# Nanobody substitutions against a peptidase A2 domain-containing protein

The target was a peptidase A2 domain-containing protein from the Terrabacteria group.

Target sequence: MGTFRQHIEVGSSEAGPFAPVEALVDTGATYTLLPRAVVAPLGVRPREREEFILAGGRMVEREIAIVVVRLDGRTRPTVCVIDDVAPNALLGTVTLEGFGLAVDPVNRRLIPAPKYLA

Starting nanobody, numbered sequentially along the chain: QVQLVESGGGLVQAGDSLRLSCAASGRTFSDYAMGWFRQALGKEREFVAVISGSGGNTYYTDSVKGRFTISRDNAKNTVYLQMNSLKPEDTAVYYCARNGYRGGKYLISLSDFIYWGQGTQVTVSS

Co-folded model of the target and the binder:
Amino acid sequence: MGTFRQHIEVGSSEAGPFAPVEALVDTGATYTLLPRAVVAPLGVRPREREEFILAGGRMVEREIAIVVVRLDGRTRPTVCVIDDVAPNALLGTVTLEGFGLAVDPVNRRLIPAPKYLA
Amino acid sequence: QVQLVESGGGLVQAGDSLRLSCAASGRTFSDYAMGWFRQALGKEREFVAVISGSGGNTYYTDSVKGRFTISRDNAKNTVYLQMNSLKPEDTAVYYCARNGYRGGKYLISLSDFIYWGQGTQVTVSS
């Protein structure tokens, strides 16, 4: 599945302030990933640290935070992973599912996802 | 419901090879990372290998690198663990597991593996 850029806004609370962020939409990413340079000026505070597997099987710890994302005319909280070295934000599947969105790979855009009550 | 059934365990000698299989039920198998974990008697369960949904990314714990290979066949909803050059230290119950979330190409959390098989015993004698 290809990636594409999506404009979002990120803040520490629903009241703002929000910063514009251009994120790569990549359904291979479970979690939204935000560079520290993006979230630190907003006053986002890390909530916890969690262990992750990197390529090659190495275990690393990364900080996790809750941020507020504005996307598709709506504002919702989401979990994000904070990264010190990544140059680009990633918009991951946990966030997309929280907005009820799926990827249209043909037109390279976000579309409403089918809703399932299970 | 996700159901996972492991097979292929057994008793082998050090230096032998063994191939484990895990049949998975459910739709959209290819959207989810799969993993193999193991638990030796008296020890905590440990990560062995993880494979992304597409099969394009694989990850191994250090003690099995170069000896074990994880692979998947998405048409058959099956994940495999090829175990070569087995050592007595590889003796354990081996569990197949599936991630609860779609994705798993980048930064894979071990705590997100929430669906588990019943396990298959691998015993390596010297």

All structures and binding outcomes here were computed predictions, not measurements.

Mutant 1. Introducing Y to W at position 59, in CDR2, was predicted to leave binding intact. The tyrosine had rested against target I53, L54, A55 and G57. Tryptophan covered the same residues and added a hydrogen bond to the backbone of L54, with no net benefit. Either ring apparently suited this largely nonpolar stretch, and the starting nanobody remained the template, the best design so far.

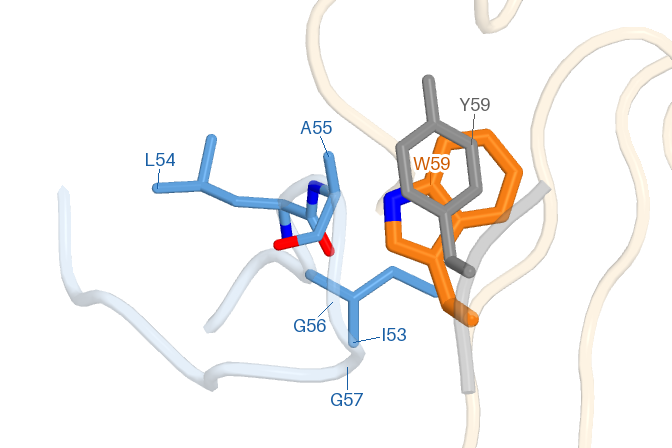
Y to W at position 59, with the old side chain in gray, the new one in orange and target residues I53 to G57 in blue. Each close-up shows one of several predicted models, with close polar atoms joined by dashes; only those that persist from model to model count as bonds in the text.

Mutant 2. The predicted outcome of G to L at position 104, in CDR3, was a strongly destabilized complex. The glycine backbone had formed hydrogen bonds with target G28 and T30. The mutant could not be placed reliably on the target, so its contacts were unknown, but a bulky nonpolar side chain may have fitted poorly against this target loop. The substitution was dropped.

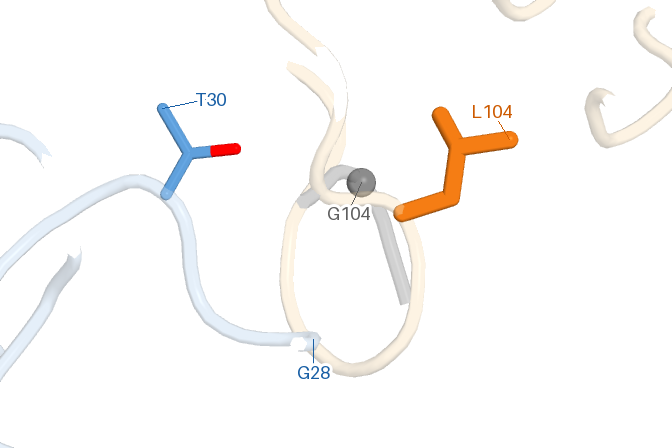
G to L at position 104, shown with target G28 and T30.

Mutant 3. With R to E at position 102 and K to L at position 105, both in CDR3, the modelled complex seemed far more loosely bound. Binder R102 had made a salt bridge with target E97 and backbone hydrogen bonds to T30 and T93, while binder K105 had paired its backbone with target G28. No dependable binding arrangement emerged for the mutant. Placing a negative charge near E97 was a plausible cause, although the two substitutions could not be separated. Neither was kept.

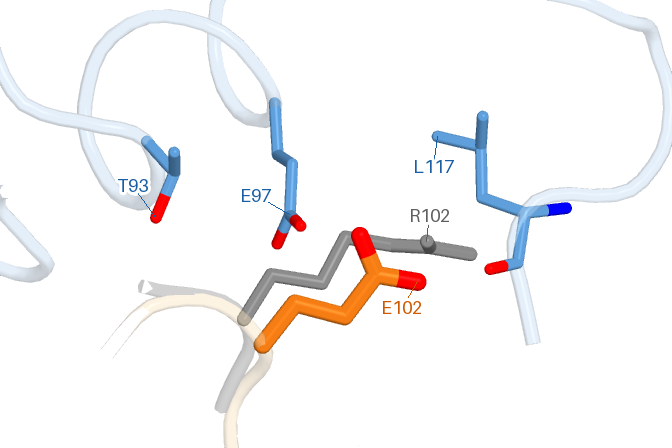
R to E at position 102, shown with target T93, E97 and L117.

Mutant 4. After S to K at position 111, in CDR3, the binder showed a predicted gain in affinity over the template. Serine had hydrogen-bonded to target E50, whereas lysine only grazed it. Elsewhere, binder K105 gained a salt bridge with target D26 and binder Y106 reached target L90, while binder K65 and I108 lost some contact. Attraction between lysine and the acidic E50 may have helped, though the local contacts did not establish this. The mutant became the template.

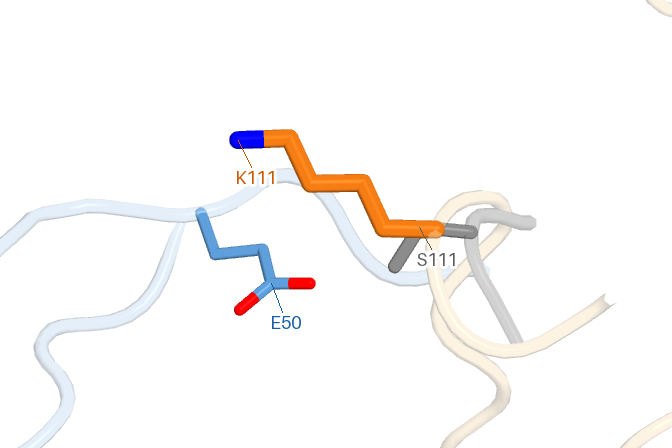
S to K at position 111, shown with target E50.

Mutant 5. Introducing L to Y at position 107, in CDR3, left predicted binding about the same. Leucine had sat against the hydrophobic target residues F52, L54 and V81. Tyrosine kept these, extended to L33 and R62, and hydrogen-bonded to R62 and D83. The site evidently had room for a ring, but the new polar bonds may only have repaid the cost of displacing water. The template kept leucine.

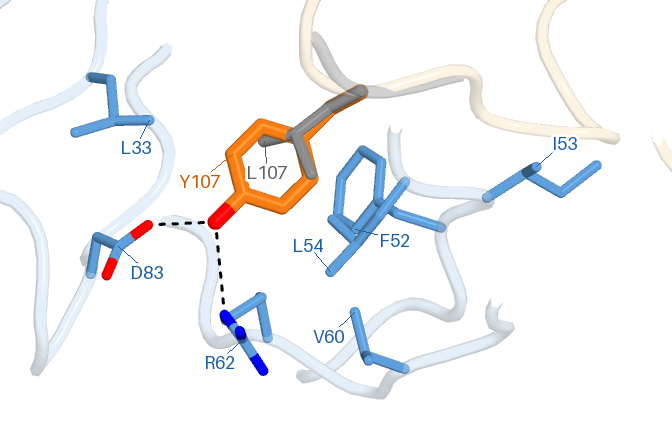
L to Y at position 107, among target residues including L33, F52, L54, R62 and D83.

Mutant 6. The computed outcome of Y to L at position 101 and K to D at position 105, both in CDR3, was a complex of about unchanged stability. Leucine preserved the tyrosine's contacts with target T30 and V94 and added Y31. Aspartate gave up the lysine's salt bridge with target D26 but retained the backbone bond to G28. This suggested that the salt bridge was dispensable, although contacts also shifted elsewhere and opposing effects could have cancelled. The template stayed as it was.

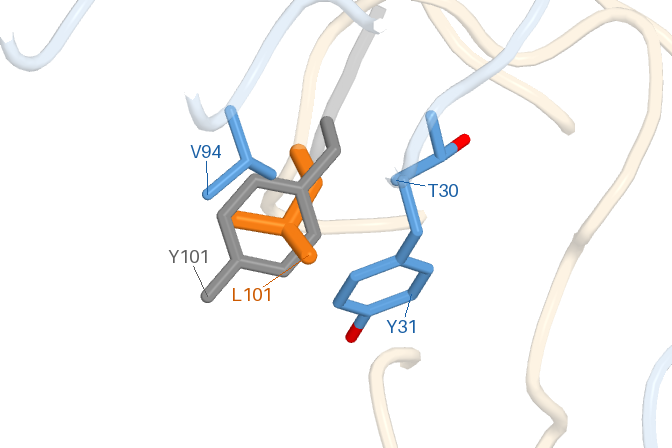
Y to L at position 101, shown with target T30, Y31 and V94.

Mutant 7. With Y to L at position 101 and D to L at position 112, the predicted complex seemed much more loosely bound. Binder D112, also in CDR3, had hydrogen-bonded to target Y31, which its nonpolar replacement hardly reached. Binder L101 touched target T30 and Y31 but this time lost V94. Since L101 had been tolerated in mutant 6, removal of the aspartate was the likelier cause, though it was not tested alone. Both substitutions were discarded.

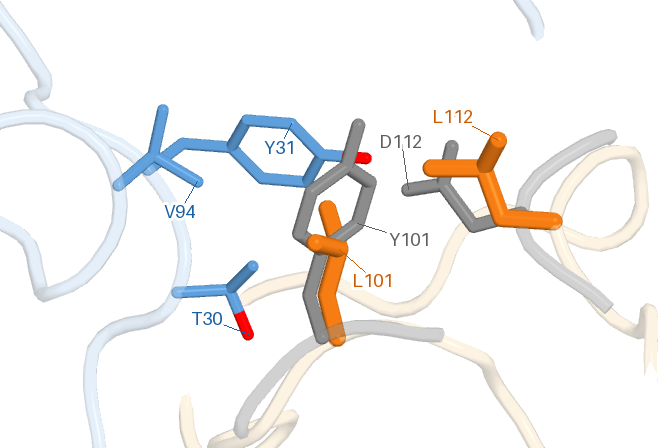
Y to L at position 101 and D to L at position 112, shown with target T30, Y31 and V94.

Mutant 8. After G to R at position 103, in CDR3, the binder showed a loss in computed affinity relative to the template. Glycine had only skimmed the target loop from T27 to T30, and arginine engaged it no better. On either side, binder R102 lost its backbone hydrogen bonds to target T30 and T93, and binder G104 lost its bond to G28. The larger, less flexible backbone position probably disturbed its neighbours, and glycine was retained.

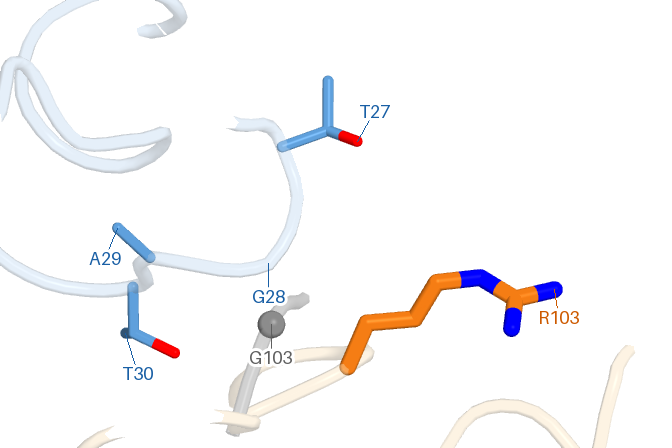
G to R at position 103, shown with target T27, G28, A29 and T30.

Mutant 9. Introducing R to Y at position 102 and L to I at position 110, both in CDR3, was predicted to lower binding. Tyrosine lay against target T27 and T93 but lacked the arginine's salt bridge with E97 and backbone bond to T30. At position 110, contact moved from target I53 to M59. Either the lost charge or the altered side-chain branching could have been responsible, and neither substitution was carried forward.

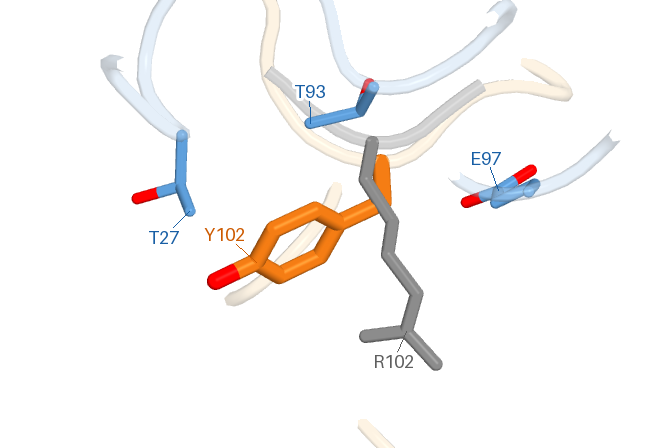
R to Y at position 102, shown with target T27, T93 and E97.

Mutant 10. The predicted outcome of G to D at position 104 and S to M at position 109, both in CDR3, was a more stable complex. Serine had hydrogen-bonded to target E50 and touched F52, whereas methionine spread across Y31, E50 and F52. Aspartate kept the backbone bond to target G28, while the bond to T30 passed to binder G103. Binder L110 also gained a backbone bond with target E51. Fuller packing by methionine was a reasonable explanation, but neither substitution was tested alone. Both entered the template.

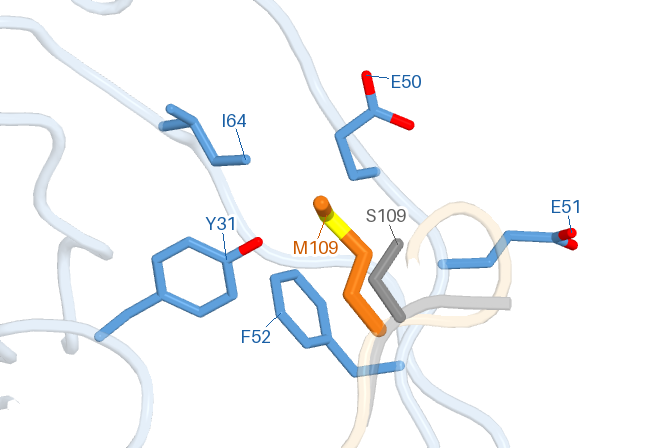
S to M at position 109, shown with target Y31, E50, E51, F52 and I64.

Mutant 11. With M to L at position 109, the modelled complex seemed more loosely bound. Leucine met the same target residues, Y31, E50 and F52, while elsewhere binder Y59 lost contact with target A55. The contacts did little to explain the result. The flexible, unbranched methionine may simply have fitted the aromatic rings better, and it stayed in the template.

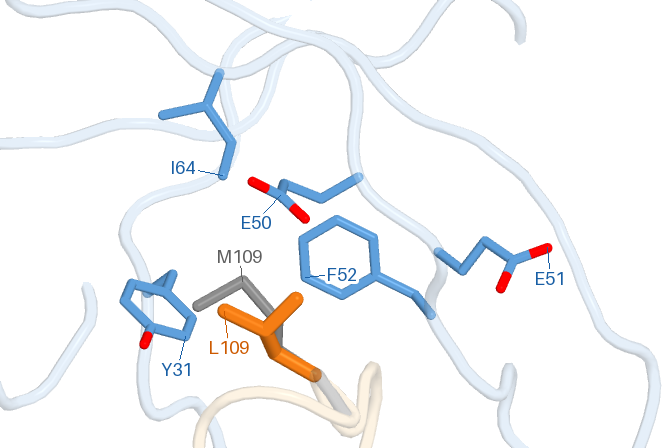
M to L at position 109, shown with target Y31, E50, E51, F52 and I64.

Mutant 12. After I to W at position 108, in CDR3, the binder showed a gain in predicted affinity over the template. Both residues made the same backbone hydrogen bond with target I53, so the benefit was probably indirect. Binder Y59 gained contact with target L54, and binder K65 and K105 bonded to the backbones of target G56 and T27, respectively. In exchange, binder V50 left target I53, and binder G103 and D104 lost their backbone bonds to T30 and G28. Tryptophan was carried forward.

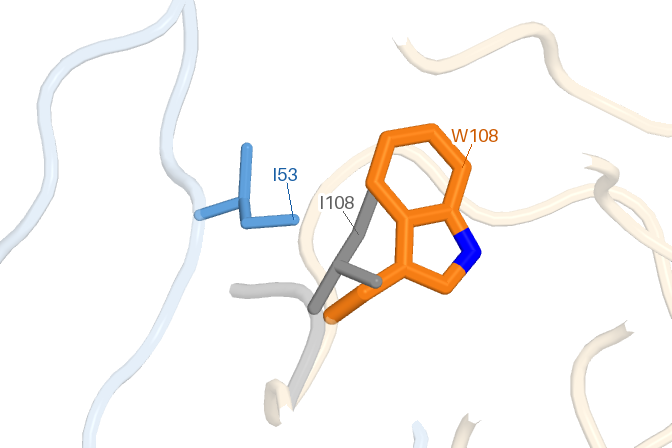
I to W at position 108, shown with target I53.

Mutant 13. Introducing D to R at position 104 was predicted to lower binding sharply. Aspartate had made only glancing contact with target T27 and G28. Arginine reached T30, hydrogen-bonded to T93 and formed a salt bridge with E97, but binder K105 lost its hydrogen bonds to target T27 and T93, and binder Y59 lost contact with L54. Together with mutant 2, this suggested that bulky residues here disrupted the surrounding interface, even when they made attractive contacts themselves. The template kept aspartate.

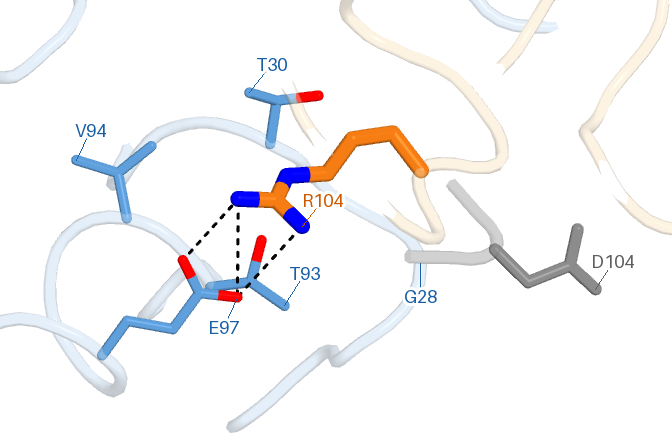
D to R at position 104, with the old binder laid onto the new pose beside target G28, T30, T93, V94 and E97.

Mutant 14. The computed outcome of Y to N at position 101 was a greatly destabilized complex. Tyrosine had leaned on target T30 and V94, while the smaller, polar asparagine reached only T30, and binder K105 changed partners. Hydrophobic contact with V94 appeared to matter, since it had survived in the neutral mutant 6 and vanished in the much poorer mutant 7. The substitution was dropped.

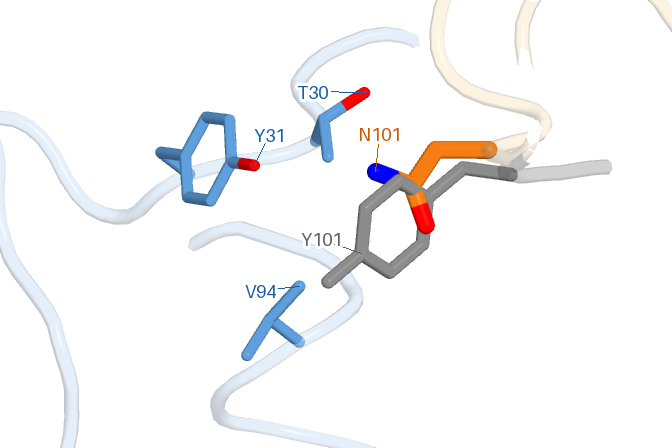
Y to N at position 101, shown with target T30, Y31 and V94.

Mutant 15. With Y to F at position 59, the predicted complex seemed more loosely bound. Tyrosine had covered target L54, A55, G56 and G57, but without the hydroxyl the ring met only L54 and A55. Since tryptophan had been tolerated in mutant 1, the position seemed to prefer an aromatic residue with extra reach or a polar group. Tyrosine was retained.

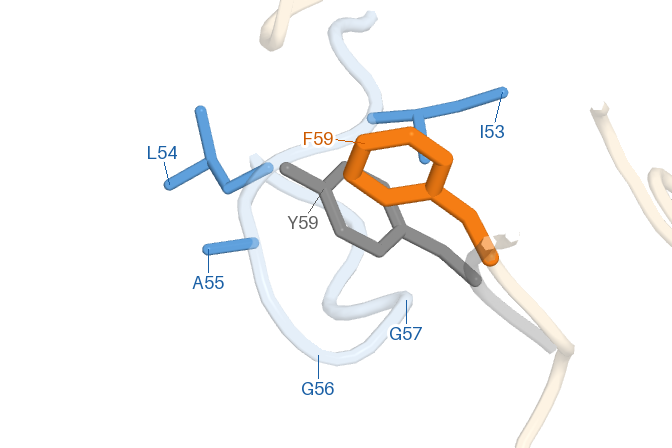
Y to F at position 59, shown with target residues I53 to G57.

The best design overall was mutant 12, which was predicted to bind far better than the starting nanobody and had a confidently modelled interface. It carried G to D at position 104, I to W at position 108, S to M at position 109 and S to K at position 111.

Final sequence: QVQLVESGGGLVQAGDSLRLSCAASGRTFSDYAMGWFRQALGKEREFVAVISGSGGNTYYTDSVKGRFTISRDNAKNTVYLQMNSLKPEDTAVYYCARNGYRGDKYLWMLKDFIYWGQGTQVTVSS

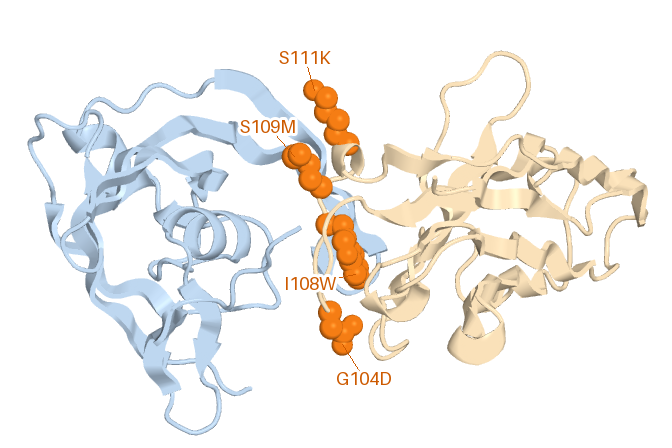
The whole final complex, with the target in pale blue, the binder in pale orange and the side chains that differ from the start as orange spheres.

Overall, the predictions favored a CDR3 that ran along the target strand, with the backbones of binder positions 108 and 110 bonded to target I53 and E51. Along this stretch they favored leucine or tyrosine at 107 against target L54, tryptophan at 108, and methionine over leucine at 109 against target Y31 and F52. Charged residues followed: lysine at 111, which formed a salt bridge with target E50 in the final model, and probably aspartate at 112 for its hydrogen bond to Y31.

Elsewhere, the predictions favored a side chain at binder position 101 hydrophobic and large enough to reach target V94, and tyrosine or tryptophan at 59. Binder K105 and Y106 held the target loop from D26 to G28, and framework F47 and K65 supported the region around target I53 and G56, although of these only K105 was varied. The predictions disfavored arginine at 103, leucine or arginine at 104, asparagine at 101 and phenylalanine at 59. Replacing binder R102, L110 or D112 also fared poorly, though each was tried only in paired substitutions. Added contacts alone were an unreliable guide to predicted binding, especially where neighbouring residues lost their hydrogen bonds.